Substitutions in a nanobody against a MerR family regulator

The target was a MerR family transcriptional regulator from Microbacteriaceae, possibly a single domain of it.

Target sequence: MTTLTPSQAAESLGVSAETLRYWERADILSPVGRDAGGRRVYTDGDLESIDVIKCLRETAMPIRTVREFVELARLGVGTELARLQMLRAHRERVLEDLRRQQDALEHIEHKIAHYEQITGWPR

Starting nanobody, numbered sequentially along the chain: QVQLQESGGGTVQPGGSLKLSCSAAPEIAIKIQVAGWFRQAPGQEREFVAGIYRFYGGTYYADSVKGRFTISRDNAMNAVYLQMNSVKAEDTAVYYCAARRSSSSRLREENVDYWGQGTQVTVSS

The two are predicted to dock like this:
Amino acid sequence: MTTLTPSQAAESLGVSAETLRYWERADILSPVGRDAGGRRVYTDGDLESIDVIKCLRETAMPIRTVREFVELARLGVGTELARLQMLRAHRERVLEDLRRQQDALEHIEHKIAHYEQITGWPR
Amino acid sequence: QVQLQESGGGTVQPGGSLKLSCSAAPEIAIKIQVAGWFRQAPGQEREFVAGIYRFYGGTYYADSVKGRFTISRDNAMNAVYLQMNSVKAEDTAVYYCAARRSSSSRLREENVDYWGQGTQVTVSS
Repeated sequence: MTTLTPSQAAESLGVSAETLRYWERADILSPVGRDAGGRRVYTDGDLESIDVIKCLRETAMPIRTVREFVELARLGVGTELARLQMLRAHRERVLEDLRRQQDALEHIEHKIAHYEQITGWPR
Repeated sequence: QVQLQESGGGTVQPGGSLKLSCSAAPEIAIKIQVAGWFRQAPGQEREFVAGIYRFYGGTYYADSVKGRFTISRDNAMNAVYLQMNSVKAEDTAVYYCAARRSSSSRLREENVDYWGQGTQVTVSS
């Protein structure tokens, strides 16, 4: 198949059709094509773009940063360095979040050990 | 009901070649974003061999097979292939097709969504 319906695209990528329409309205996803009945149709190129947006959002990248990134991607040649720098900056934020979660885990492990000693559970 | 099905396993001489195939039903293939191969030798844990992305990201390999194995796929992810060249005795294992619904990270055993049942590859003189 060279094109998919909204429900097929949603199933393929695990993103609701409502979200896909929102990304289009918010100028995050480029307008997709329409069939003769005016219904949206999604090409493989559209699916690839949606996958990029989805994956960036899953890293907790702010929506405005995702919009800027995809705009640079649309411009194409000559924007690769700018896009790399955006990803590097976001990597630093992800690393900081990871450190915070590691500290939180250490704290919880200490608490668990304390209550295991007090209760004798799971002995 | 088989979600992923391997074929092409068998016996091959050291230095020889073998091509494995993995097929997915259309309703599964449409959901796959990353596919690849793992292998398990007797008495060992299952280990990653090769992976391929549906869109961007290309291919990636375990160090032990780089330059000898090549992963490929059709455009619809209905089939994924592993070309095994210059095989060694250490390549003897059950080979499993694996697929993932998300492209957010590389294939790891713990993040695989669909497994095949495995096909035996034996390298013997």

Every structure and outcome here was a computer prediction, and none was measured at the bench.

1. The first mutant changed isoleucine 30 to threonine in CDR1 and phenylalanine 55 to arginine in CDR2. Ile30 had touched target Leu4 and Ser12, hydrogen-bonding to the latter through its backbone, and Phe55 had rested on target Leu47, Glu48 and Asp51. The mutant scored far below the starting design, which remained the current lead. It could not be placed reliably, perhaps because both substitutions gave up nonpolar contact.

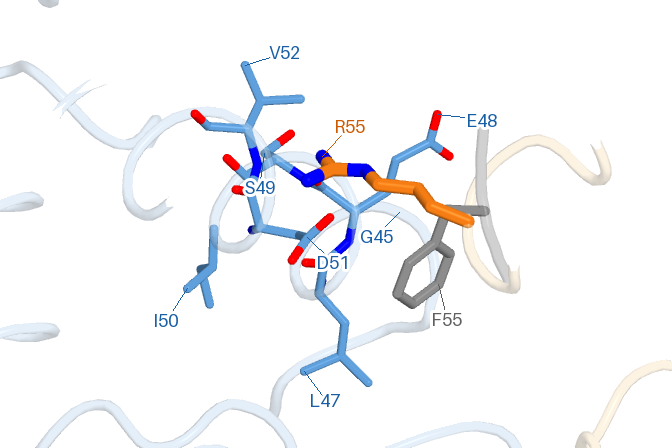
Phenylalanine 55 to arginine, overlaid on the earlier pose near target Leu47, Glu48 and Asp51, with the old side chain gray, the new one orange and the target blue. These views use one predicted model apiece and draw its polar contacts as dashes; the discussion ignores those that don't recur across predictions.

2. Tyrosine 56 to glycine in CDR2 was paired with serine 104 to tyrosine in CDR3. Tyr56 had lain against target Glu48 and Val52, while Ser104 only grazed target Cys55 and Glu58. This mutant scored above the start and became the current lead. Gly56 hardly reached Glu48, but Tyr104 covered Cys55, Glu58 and Thr59 and hydrogen-bonded to the Glu58 backbone. The added coverage of that helix plausibly outweighed the lost contact.

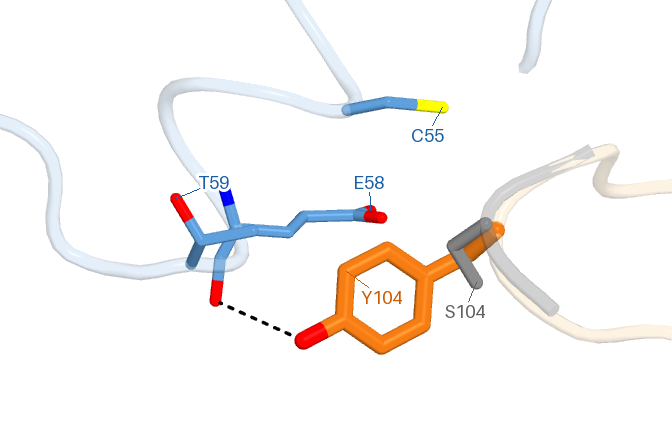
Serine 104 to tyrosine beside target Cys55, Glu58 and Thr59.

3. Next came isoleucine 30 to valine and phenylalanine 55 to tyrosine, at the contacts with target Leu4 and Ser12 and with target Leu47, Glu48 and Asp51, respectively. The pair scored far below the current lead. Val30 kept only the backbone bond to Ser12, Tyr55 lost Asp51, and binder Arg54 lost its hydrogen bond to Ser12. Even these conservative changes apparently loosened the fit.

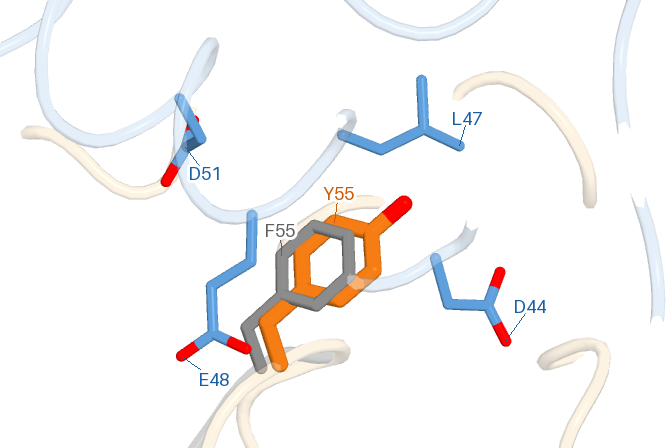
Phenylalanine 55 to tyrosine near target Leu47, Glu48 and Asp51.

4. In CDR3, serine 103 to tyrosine accompanied tyrosine 104 to lysine. Ser103 had hydrogen-bonded to target Asp51, and Tyr104 had spanned target Cys55, Glu58 and Thr59. The result scored far below the current lead, with no dependable binding position. A ring at 103 may have been too bulky for the serine's place, and any attraction between lysine and Glu58 did not rescue the mutant.

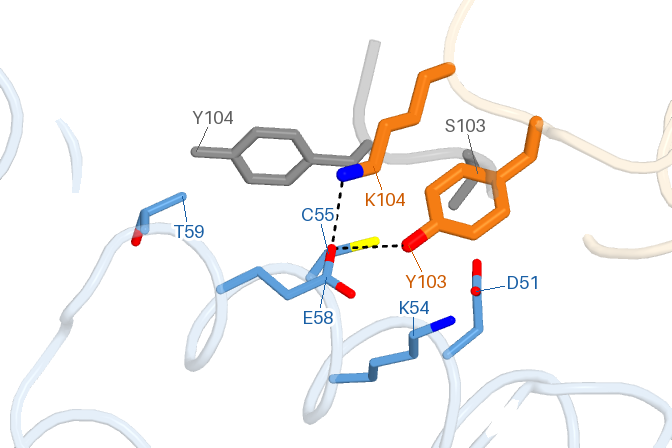
Serine 103 to tyrosine and tyrosine 104 to lysine near target Asp51, Cys55 and Glu58.

5. This mutant carried lysine 31 to asparagine in CDR1 and phenylalanine 55 to leucine. Lys31 had formed a salt bridge with target Glu11, and Phe55 had covered target Leu47, Glu48 and Asp51. It scored far below the current lead, and its placement was uncertain. Asparagine had no charge to offer Glu11, and leucine lacked the ring's flat face; either could have mattered.

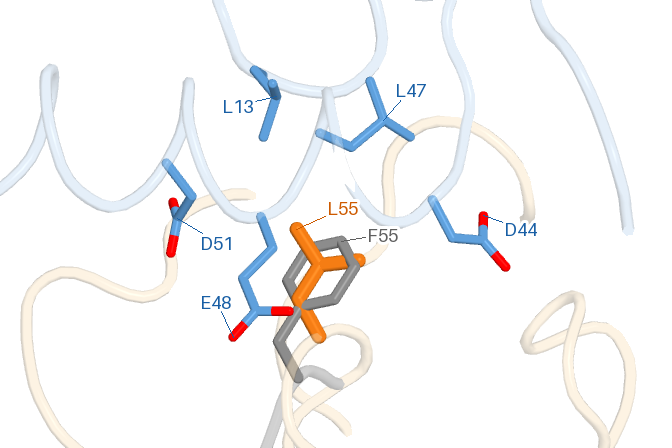
Phenylalanine 55 to leucine near target Leu47, Glu48 and Asp51.

6. Serine 103 to glycine and tyrosine 104 to aspartate replaced the hydroxyl bonded to target Asp51 and the ring lying over target Cys55, Glu58 and Thr59. Together they scored far below the current lead. No credible complex emerged. Glycine could not make the side-chain bond, and aspartate was probably repelled by Glu58.

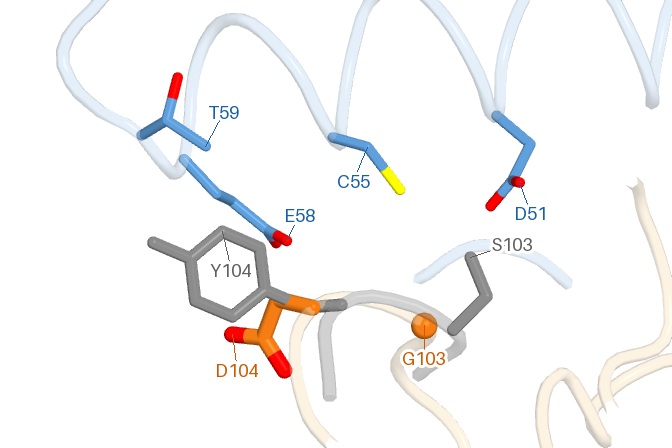
Serine 103 to glycine and tyrosine 104 to aspartate near target Asp51 and Glu58.

7. Lysine 31 to arginine was combined with tyrosine 104 to serine. The lysine had paired with target Glu11, and the tyrosine had touched target Cys55, Glu58 and Thr59. This mutant scored below the current lead. Arg31 preserved the salt bridge, though not the close packing on Glu11, and Ser104 merely brushed Cys55 and Glu58. Reduced contact at either site could explain the decline.

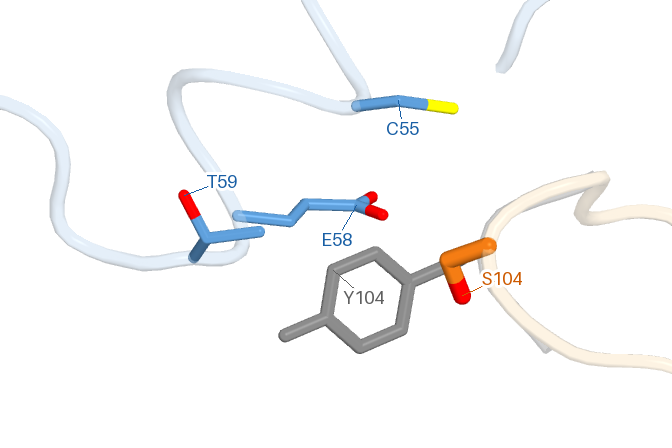
Tyrosine 104 to serine beside target Cys55, Glu58 and Thr59.

8. Phenylalanine 55 to asparagine and tyrosine 104 to isoleucine exchanged two rings, one against target Leu47, Glu48 and Asp51, the other against target Cys55, Glu58 and Thr59. The mutant scored far below the current lead and found no settled position. A small polar amide was probably a poor partner for Leu47, and the isoleucine could not be judged separately.

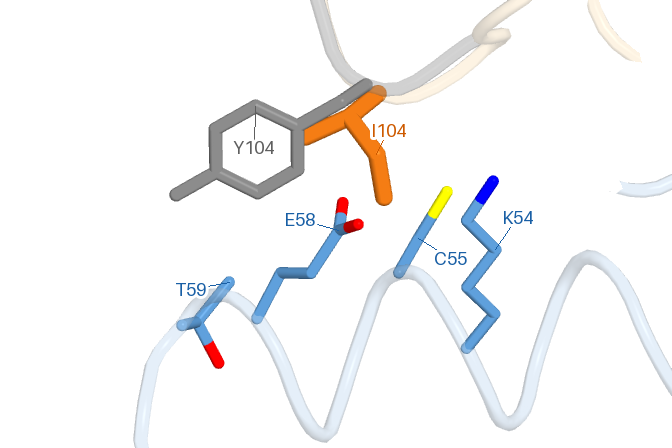
Tyrosine 104 to isoleucine, overlaid on the earlier pose near target Cys55, Glu58 and Thr59.

9. The same two rings, with the same target contacts, were changed by phenylalanine 55 to methionine and tyrosine 104 to asparagine. This combination scored far below the current lead. Met55 touched all three of the phenylalanine's partners, while Asn104 made only a hydrogen bond to target Glu58. Elsewhere, binder Ile30 left target Leu4, binder Lys31 lost its salt bridge, and binder Arg54 lost its bond to target Ser12. The disturbance seemed to spread across the interface.

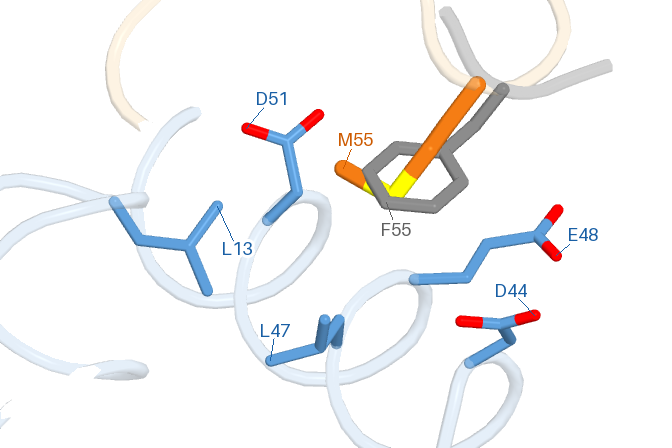
Phenylalanine 55 to methionine near target Leu47, Glu48 and Asp51.

10. Two CDR1 substitutions followed, alanine 29 to valine and glutamine 33 to proline. Ala29 had made no consistent contact, and Gln33 had hydrogen-bonded to the backbone of target Ser12. The mutant scored above the current lead and took its place, carrying both substitutions forward.

The nanobody shifted so that Val29 met target Gln8 and Pro33 sat against target Leu13 and Asp51. Binder Ile30 moved from target Leu4 and Ser12 to Glu11, which framework Val2 also reached, and binder Lys31 bonded to the backbone of target Thr2. New nonpolar contact, perhaps with a stiffer loop, likely repaid the lost hydrogen bonds.

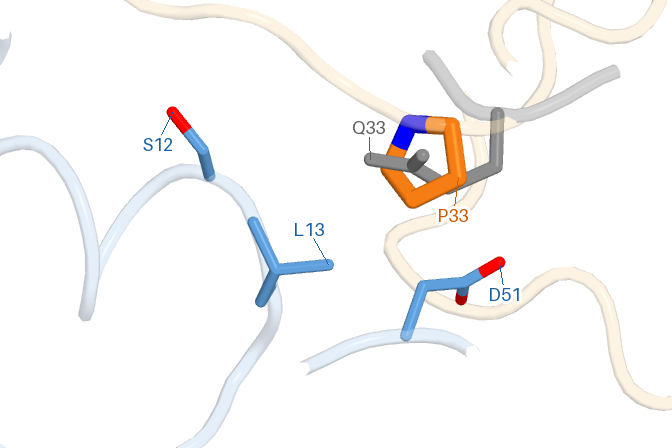
Glutamine 33 to proline near target Ser12, Leu13 and Asp51.

11. Isoleucine 32 to leucine in CDR1 was tested with phenylalanine 55 to arginine. Ile32 had only skimmed target Ser12, and Phe55 still lay on target Leu47, Glu48 and Asp51. The mutant scored far below the current lead and could not be positioned with confidence. Arginine 55 had now featured in two such results, suggesting that nearby acids did not make a positive charge an adequate replacement for the ring.

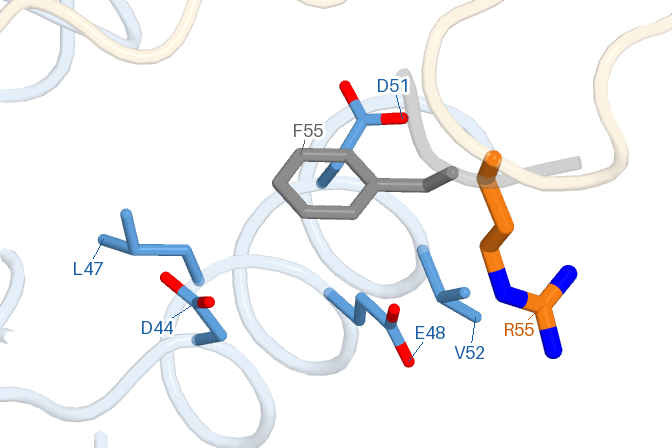
Phenylalanine 55 to arginine near target Leu47, Glu48 and Asp51.

12. Proline 33 to serine came with tyrosine 104 to asparagine. Pro33 had touched target Leu13 and Asp51, and Tyr104 target Cys55, Glu58 and Thr59. These scored far below the current lead. Ser33 held no lasting contact, and Asn104 only hydrogen-bonded to Glu58. The nanobody shifted, returning Ile30 to target Ser12 and pulling Val2 and Val29 away, which hinted that proline had supported the newer arrangement.

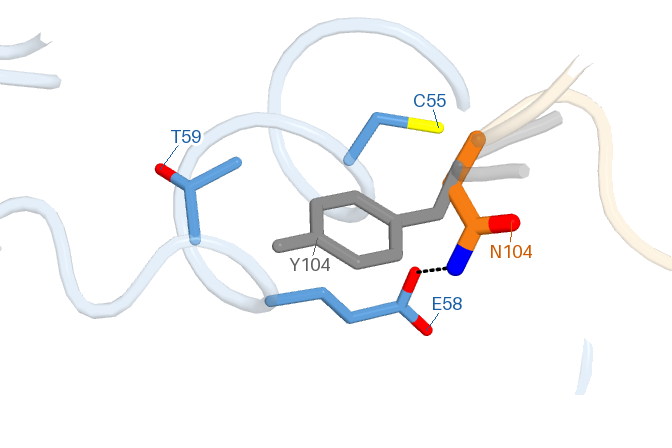
Tyrosine 104 to asparagine beside target Cys55, Glu58 and Thr59.

13. Proline 33 to histidine was joined by tyrosine 114 to arginine in CDR3. The proline had nestled against target Leu13 and Asp51, and the tyrosine had hydrogen-bonded to target Glu11. This mutant scored far below the current lead, with its position unresolved. Histidine may have crowded the proline's site, and arginine may not have reproduced the tyrosine's bonding geometry.

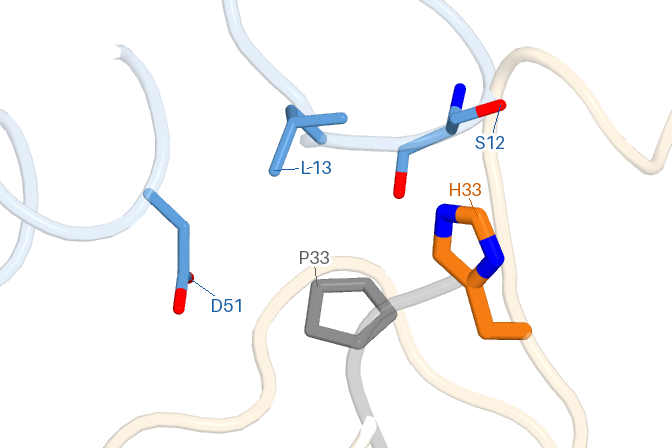
Proline 33 to histidine, overlaid on the earlier pose near target Ser12, Leu13 and Asp51.

14. Isoleucine 32 to asparagine and tyrosine 104 to leucine altered a faint contact with target Ser12 and a broad one with target Cys55, Glu58 and Thr59. Scoring above the current lead, this mutant replaced it. Asn32 hydrogen-bonded to the Ser12 backbone, and Leu104 leaned on Glu58 alone. Binder Tyr114 also drew against target Glu11 and bonded to its backbone. The added bonds probably helped, and an aromatic ring at 104 was evidently dispensable in this setting.

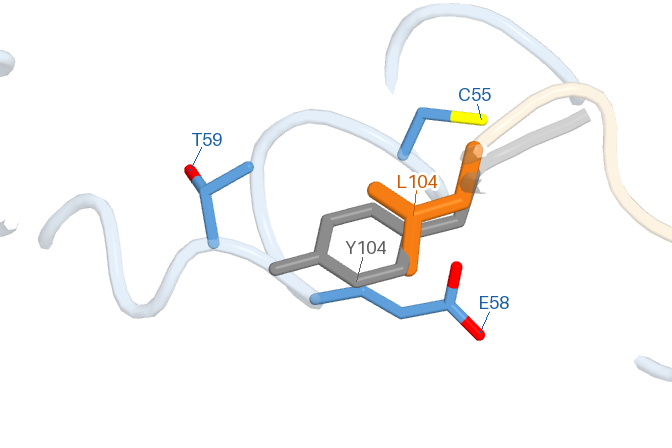
Tyrosine 104 to leucine beside target Cys55, Glu58 and Thr59.

15. Arginine 101 to serine and serine 103 to arginine swapped two CDR3 side chains. Arg101 had stretched across target Ser12, Leu13 and Gly14, its backbone bonding to target Lys54. Ser103 had held target Asp51 through both backbone and side chain. The swap scored far below the current lead and yielded no trustworthy placement. Although composition was unchanged, serine was probably too short at 101, or arginine too large at 103.

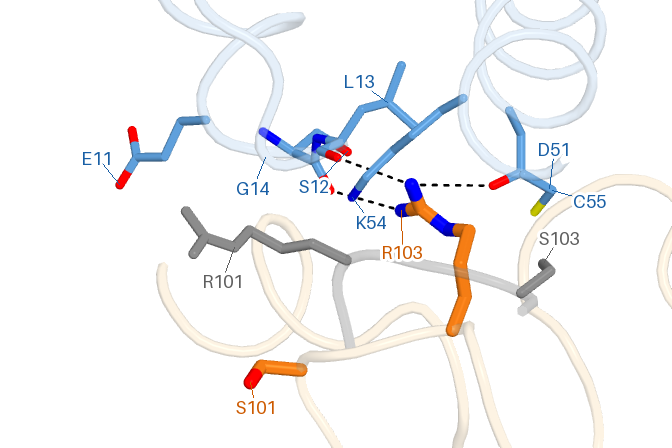
Arginine 101 to serine and serine 103 to arginine near target Ser12, Leu13, Gly14 and Asp51.

16. Isoleucine 30 to leucine was paired with arginine 101 to tyrosine. Ile30 had touched target Glu11, and Arg101 had linked target Ser12, Leu13 and Gly14 with Lys54. The mutant scored far below the current lead. Leu30 retained Glu11, but Tyr101 kept only Leu13 and Gly14, and binder Tyr114 no longer lay against Glu11. The stiffer ring seemed unable to follow the arginine's path.

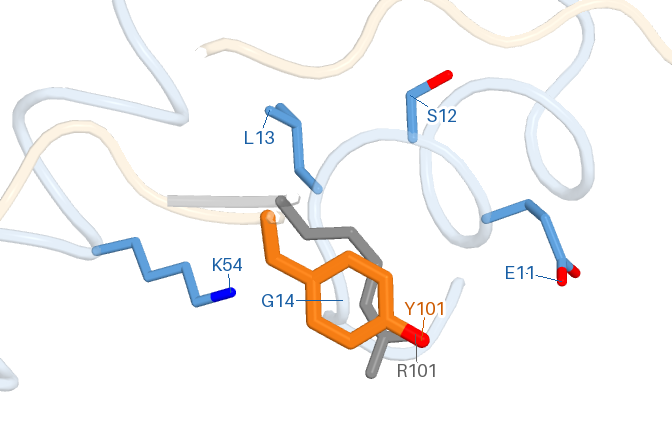
Arginine 101 to tyrosine near target Ser12, Leu13, Gly14 and Lys54.

Mutant 14 was the best overall, scoring far above the start with a confidently predicted interface. It differed from the start at Val29, Asn32, Pro33, Gly56 and Leu104.

Final sequence: QVQLQESGGGTVQPGGSLKLSCSAAPEIVIKNPVAGWFRQAPGQEREFVAGIYRFGGGTYYADSVKGRFTISRDNAMNAVYLQMNSVKAEDTAVYYCAARRSSLSRLREENVDYWGQGTQVTVSS

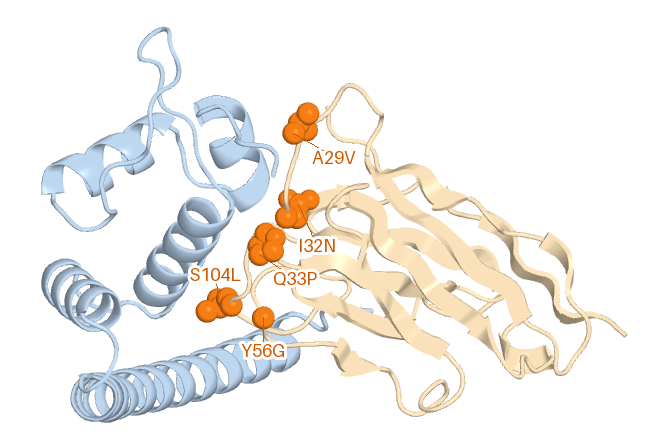
The final complex, with the target pale blue, the nanobody pale orange and the changed side chains as orange spheres.

The predictions favored a binder that bridged the target's Gln8 to Gly14 stretch and its helical surface from Asp44 to Glu58. Because substitutions came in pairs, each positional preference was an inference. In CDR1, the favored residues were nonpolar Val29 and Ile30 against target Gln8 and Glu11, an Asn32 amide for the Ser12 backbone, and compact Pro33 against Leu13 and Asp51. Binder Lys31 supplied a positive charge for target Asp44 in the final pose and also touched Leu4 and Leu47.

In CDR2, the predictions favored the Phe55 ring over target Leu47, Glu48 and Asp51, and every mutant that replaced it scored far lower. In CDR3, they favored long, flexible Arg101 across target Ser12 to Gly14, small hydroxyls at 102 and 103 for Glu58 and Asp51, leucine or tyrosine at 104 against Glu58, and Tyr114 bonded to Glu11. They disfavored bulk at 103, small polar or charged residues at 104, and trading a well-fitted side chain for a positive charge simply because the target surface was acidic.